# Nanobody substitutions against flagellar protein FlbD

The starting design was a 122-residue nanobody (VHH) directed at the bacterial flagellar protein FlbD.

Target sequence: MIKVTRLNDAVMVVNVEKIQSLQATPDTVITFTNHDKLMVKEPLEEISQRIVEYRRAVNCRPVDGENIGQSLHRQRVD

Starting nanobody: QVQLAESGGGLVQAGGSLRLSCAASGRTSSLLSMGWFRQAPGKERDFVAGIGRSGRRTYYADSVKGRFTITRDNYKNTLYLQMDSLKPEDTAVYYCKGIEEGYSPYTLIEVWGQGTLVTVSS

Here is the predicted structure of the unmutated complex.
């Protein structure tokens, strides 16, 4: 779970497991696996970093950790 | 619903300058990010420049970086493209694009203008 900020300044928490892609328009658009799209105030790089930090926290638990993987980070020109 | 209308296209000599405008009307409070695209004859529509809702964040295609400047005036609901040092390869129909927030924050709608022709002669 990571915090994001809508353009109306509402803070919300989104499930990292449901994020399919990120796009900069230059405002950041999060596409979810159900095809919903959410525009957020944070730059794409900041959202990407929050995803990485979330996955690092999960991998530091006492179970066998996986290497920190790449976040679902994309840049589109359309 | 938001409607977009481009203006400012025309014929210009290589090395010259031109400023495009895109006036937004209708439900402009739902308008978020905006950008410019262009389509040359026989080619796909290509990204030129984008600007965030606040006007602070911008992004440019490599082919126009340093020559073109995107700005927006949220008071007038107008998007601008200042094009300097124009080259014949900049000849295209230029389209204004907006991203509109729908009734739900989870619905984003692309809105396009009709295009304005820019011709750069050598």
């Amino acid at each position: 779970m990571i915090k994001v900020t809508r353009l109306n300044d509402a803070v919300m928490v989104v499930n990292v497991e449901k994020i399919q892609s990120l796009q900069a328009t230059p405002d950041t658009v999060i596409t979810f696996t159900n095809h919903d799209k959410l525009m957020v105030k944070e730059p794409l790089e900041e959202i990407s970093q929050r995803i990485v930090e979330y996955r690092r926290a999960v991998n530091c638990r006492p179970v066998d950790g996986e290497n920190i993987g790449q976040s679902l980070h994309r840049q589109r020109v359309d | 619903q938001v409607q977009l209308a481009e203006s400012g296209g025309g014929l210009v000599q290589a090395g010259g300058s031109l400023r495009l405008s895109c006036a937004a009307s209708g439900r402009t409070s739902s308008l978020l990010s905006m950008g410019w695209f262009r389509q040359a004859p026989g080619k796909e529509r290509d990204f030129v420049a984008g600007i965030g809702r606040s006007g602070r964040r911008t992004y440019y295609a490599d082919s126009v970086k340093g020559r073109f400047t995107i700005t927006r005036d949220n008071y007038k609901n107008t998007l601008y493209l200042q094009m300097d040092s124009l080259k014949p390869e900049d000849t295209a129909v230029y389209y204004c694009k907006g991203i509109e927030e729908g009734y739900s924050p989870y619905t984003l709608i692309e809105v396009w203008g009709q295009g304005t022709l820019v011709t750069v002669s050598s």

Numbering is sequential along each chain, with no antibody scheme. The structures and binding effects described here were all computed, and none was measured.

All three CDRs met the target. In CDR1, L32 lay against target L7 and M39, and S33 hydrogen-bonded to target T25 and D27. In CDR2, R53 and R57 reached target L7, P26 and D27. CDR3 covered mostly strand residues through I99, P105, Y106 and L108, with Y106 bonded backbone to backbone with target K37. Each step altered the reference, meaning the best design up to that point.

## R57N/L108S

Binder R57 rested on target P26, and L108 on target V29, K37 and M39. The predicted effect was negative, and the variant could not be placed reliably. Both replacements were shorter and polar, so either may have given up useful nonpolar contact.

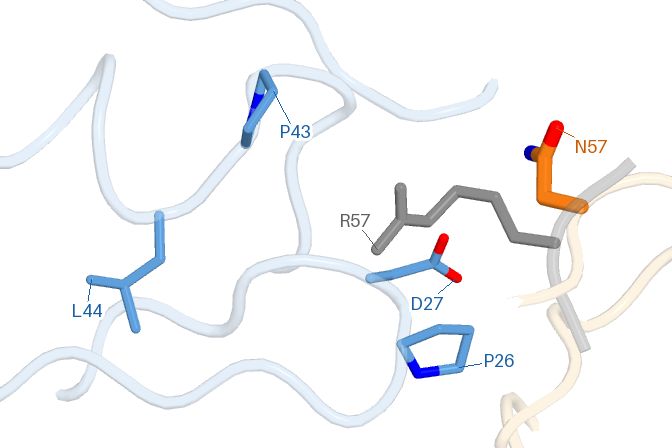
R57N beside target P26, D27, P43 and L44, with the old side chain gray, the new one orange and target residues blue. Here and below, any dashes link polar atoms that lie close in one sampled model; the text goes by what most predictions agree on, which may be fewer bonds.

## S33D/P105I

S33 hydrogen-bonded to target T25 and D27, while P105 touched target R6. The pair had a large positive predicted effect and became the reference. D33 kept the T25 bond, bonded to D27's backbone and reached target M39, and I105 added target L38. Binder R53 lost its backbone bond to D27, and L108 its M39 contact. The new contacts may have outweighed these losses and the like charges of D33 and D27, though neither substitution could be credited separately.

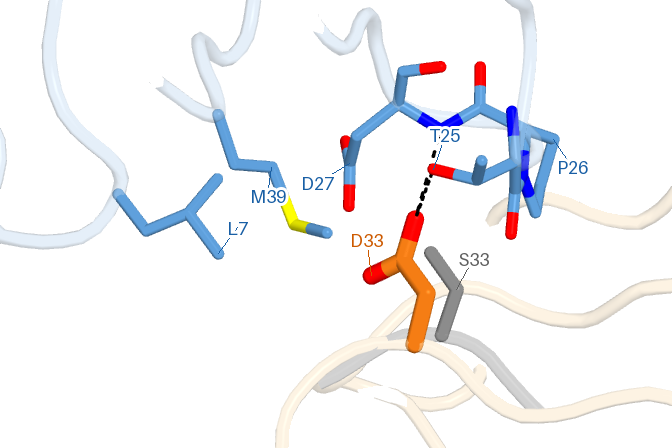
S33D among target L7, T25, P26, D27 and M39.

## I99R/I105Y

I99 lay against target T25 and M39, and I105 against target R6 and L38. The predicted effect was strongly negative, with no dependable pose. A charge beside the methionine or a bulky ring at 105 could have disturbed the CDR3 fit.

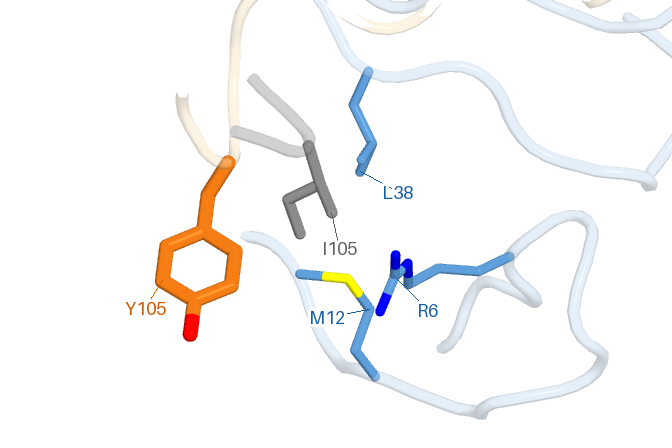
I105Y, overlaid on the earlier pose, with target R6, M12 and L38.

## R57W/T58M

In the reference, R57 formed a salt bridge with target D27, bonded to the backbone of target K41 and contacted target P26 and P43. T58 only grazed P26. The predicted effect was large and negative, leaving the binder's position uncertain. Tryptophan cannot supply that salt bridge, a plausible cause, although T58M may have contributed.

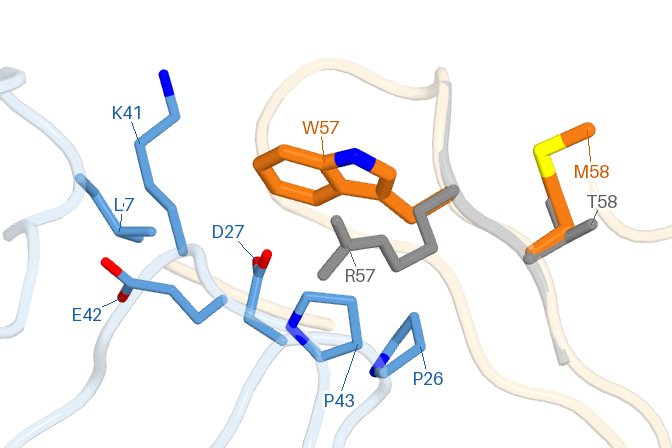
R57W/T58M, overlaid on the earlier pose, near target L7, P26, D27, K41, E42 and P43.

## Y59L

Y59 made only marginal contact with target P26. Leucine had a strongly negative predicted effect, and no reliable complex emerged. So small a contact did not explain the loss.

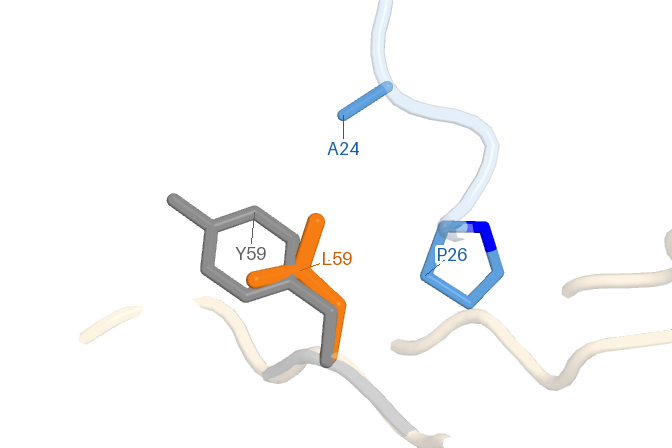
Y59L, overlaid on the earlier pose, with target A24 and P26.

## D33Q

D33 hydrogen-bonded to target T25 and the D27 backbone, and touched target M39. For glutamine the predicted effect was sharply negative, without a trustworthy pose. Although the like charge was gone, the longer side chain probably fitted this loop poorly.

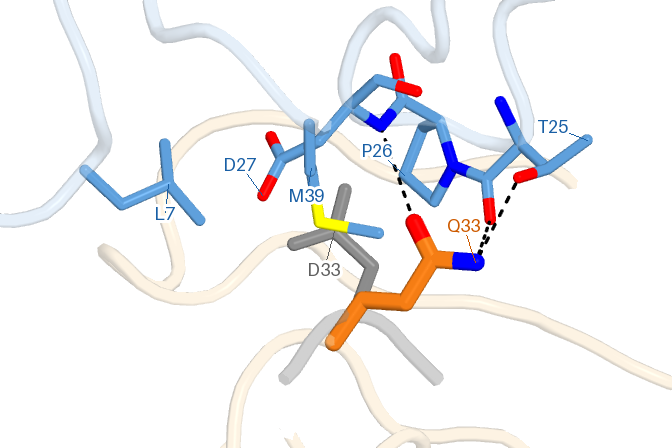
D33Q with target L7, T25, P26, D27 and M39.

## G50A

G50 sat just within reach of target P26. The predicted effect was positive, and the variant became the reference. A50 itself only brushed target T25 and P26, but binder Y59 gained target A24, R53 recovered its backbone bond to target D27, and L108 regained target M39. The methyl group may have acted indirectly, steadying the surrounding structure.

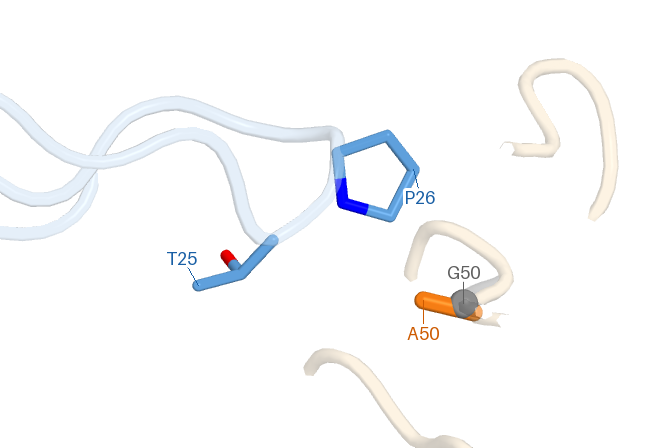
G50A next to target T25 and P26.

## D33Y/I51V

D33 held its bonds to target T25 and D27, whose loop I51 scarcely reached. Together the substitutions had a large negative predicted effect, and the pose was unresolved. Tyrosine was probably too big for the site, though I51V was not tested alone.

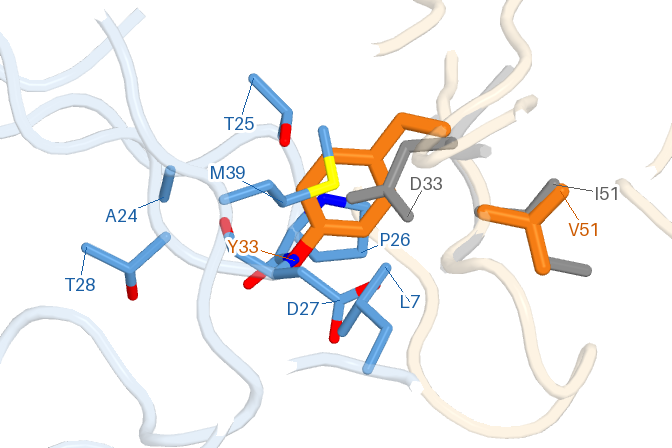
D33Y/I51V, overlaid on the earlier pose, with target L7, A24 through T28, and M39.

## L32M/D33N

L32 lay against target L7 and M39, next to D33 and its bonds to target T25 and D27. The predicted effect was strongly negative. M32 kept both contacts, and N33 still bonded to T25, but to that residue's backbone in place of D27's. Binder I99 lost T25 and M39, and L108 lost M39. The altered bonding or the more flexible methionine may have loosened the neighboring CDR3.

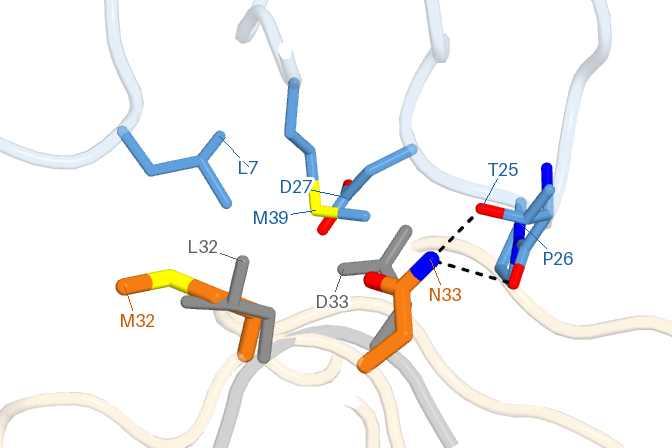
L32M/D33N with target L7, T25, P26, D27 and M39.

## L32Y/I105G

L32 contacted target L7 and M39, and I105 target R6 and L38. Here the predicted effect was negative. Y32 retained leucine's partners, whereas G105 made only a backbone hydrogen bond to R6, and binder Y106 lost target F32. Removing the side chain at 105 seemed the likelier cause, without ruling out L32Y.

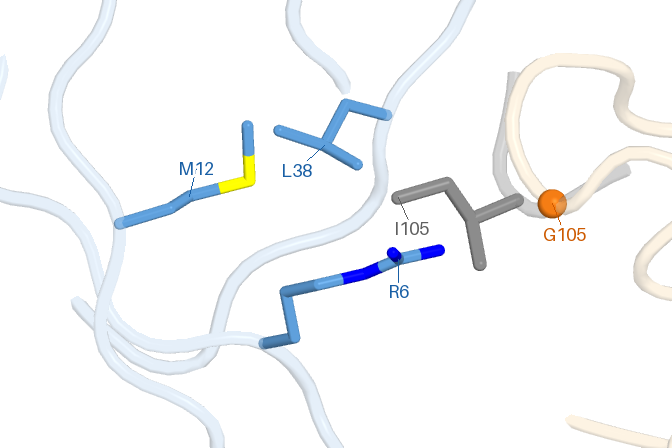
I105G near target R6, M12 and L38.

## L32E/I105T

The same two residues covered target L7 and M39, and target R6 and L38. A large negative effect was predicted, with no credible placement. Both replacements put polar groups against largely nonpolar surfaces, where shedding water was probably costly.

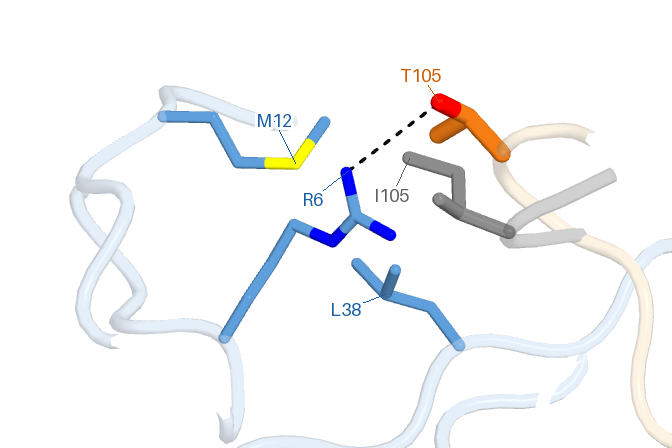
I105T beside target R6, M12 and L38.

## L32N/T58Y

L32 bridged target L7 and M39, while T58 lay at the edge of target P26. The predicted effect was heavily negative, and the binder found no settled position. An amide likely suited the hydrophobic patch poorly, though the added bulk at 58 could also have mattered.

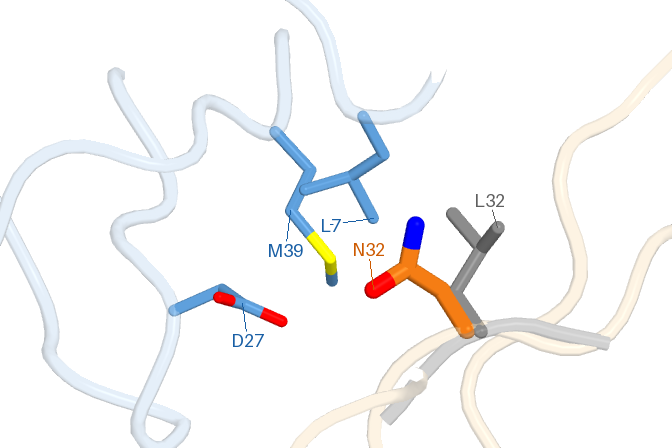
L32N, overlaid on the earlier pose, with target L7, D27 and M39.

## Y59L/Y106W

Y59 now touched target A24 and P26. Y106 lay against target F32, D36 and L38, with its backbone bonded to target K37. The predicted effect was positive, making this the reference. L59 added target T25, W106 added target M12, and binder I105 traded L38 for M12. The larger ring plausibly filled the strand surface better. However, Y59L, previously unfavorable alone, now had A50 as well as W106 for company, so the credit could not be divided.

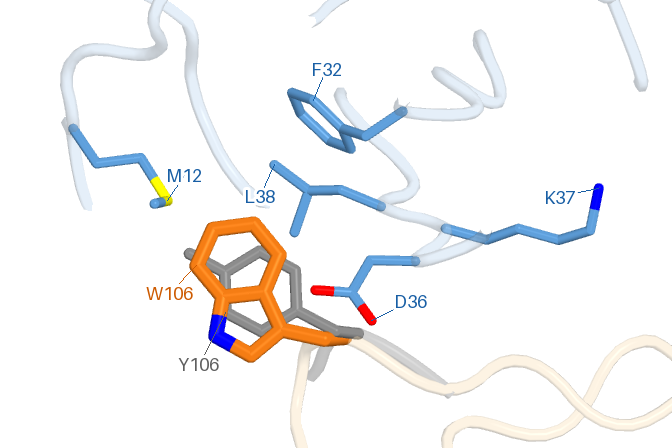
Y106W with target M12, F32, D36, K37 and L38.

## A50G

A50 made only glancing contact with target T25 and P26. Restoring glycine had a large negative predicted effect and left no reliable pose. This fitted a structural role for the methyl group. Both variants combining G50 with L59 fared badly, suggesting that leucine depended on alanine.

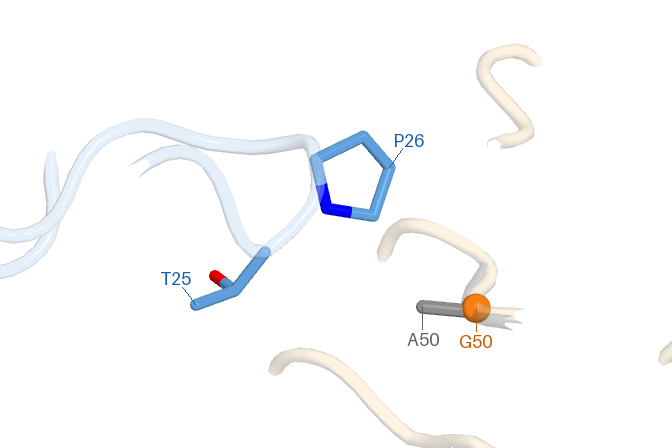
A50G, overlaid on the earlier pose, beside target T25 and P26.

## W106I

W106 spanned target M12, F32, D36 and L38. With isoleucine, the predicted effect was strongly negative. I106 kept D36, L38 and the backbone bond to target K37, but lost M12 and F32. Binder D33 gained target P26, while R57, L59 and I99 lost target P43, A24 and T25, respectively. Hydrophobicity alone was apparently insufficient without a broad ring.

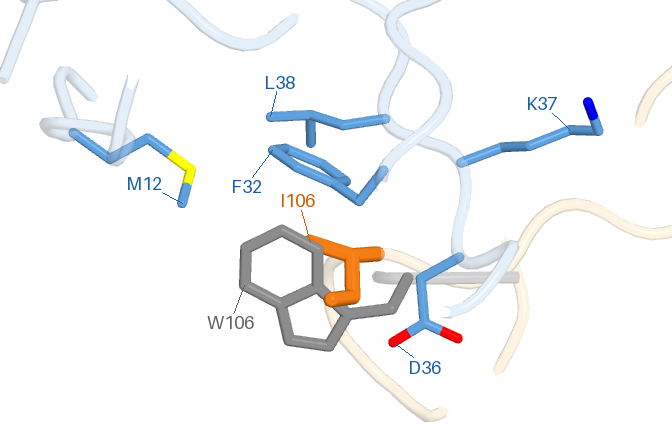
W106I with target M12, F32, D36, K37 and L38.

## T58S/I105R

T58 skimmed target P26, and I105 contacted target R6 and M12. The predicted effect was large and negative. The pose shifted: S58 grazed target M39, R105 had no stable partner, and binder R57 lost target P43 and its bond to the P26 backbone. Repulsion between R105 and R6 was a plausible cause, though it was not isolated.

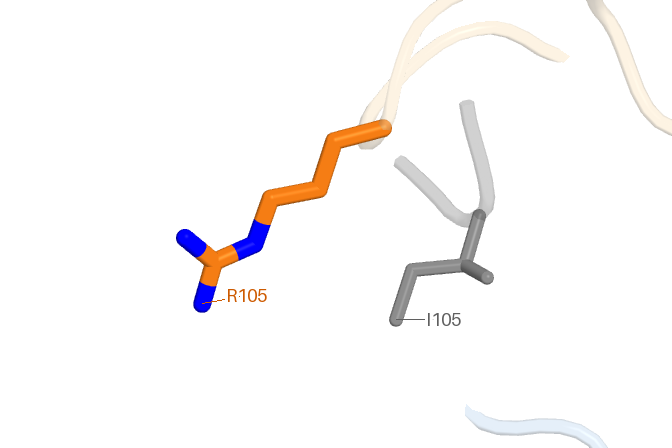
I105R, with the old binder overlaid on the new pose and no target residue close enough to draw.

## The resulting design

The best design carried S33D/G50A/Y59L/P105I/Y106W. Relative to the start, the predicted effect was large and positive, and the interface was modelled with confidence.

Final nanobody: QVQLAESGGGLVQAGGSLRLSCAASGRTSSLLDMGWFRQAPGKERDFVAAIGRSGRRTLYADSVKGRFTITRDNYKNTLYLQMDSLKPEDTAVYYCKGIEEGYSIWTLIEVWGQGTLVTVSS

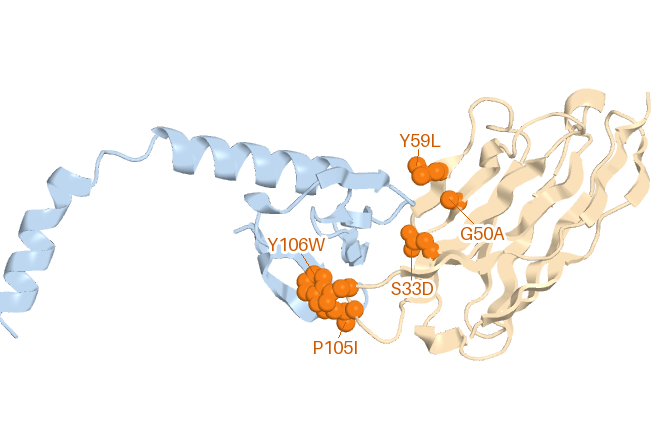
The whole final complex, with the target pale blue, the binder pale orange and side chains differing from the start as orange spheres.

## What the predictions favored

On the target's strands, the predictions favored a large aromatic at binder position 106, covering target M12, F32, D36 and L38 while its backbone paired with target K37. Aliphatic side chains surrounded it: I105 at target R6 and M12, I99 at target T25 and M39, L108 at target V29 and K37, and L32 at target L7 and M39. Binder E101 added a salt bridge to R6.

At the target's T25–D27 loop, they favored a short hydrogen-bonding residue at binder position 33, with aspartate ahead despite the nearby like charge. Arginine at 57 paired with D27, and R53 bonded to it through the backbone. Alanine at 50 had direct support from single substitutions, whereas leucine at 59 was favored only alongside A50 and W106.

The predictions argued against glycine at 50, a smaller aliphatic at 106, longer side chains at 33, replacing R57, and polar or charged groups at the aliphatic positions. The last two cautions rested on paired substitutions and were less certain.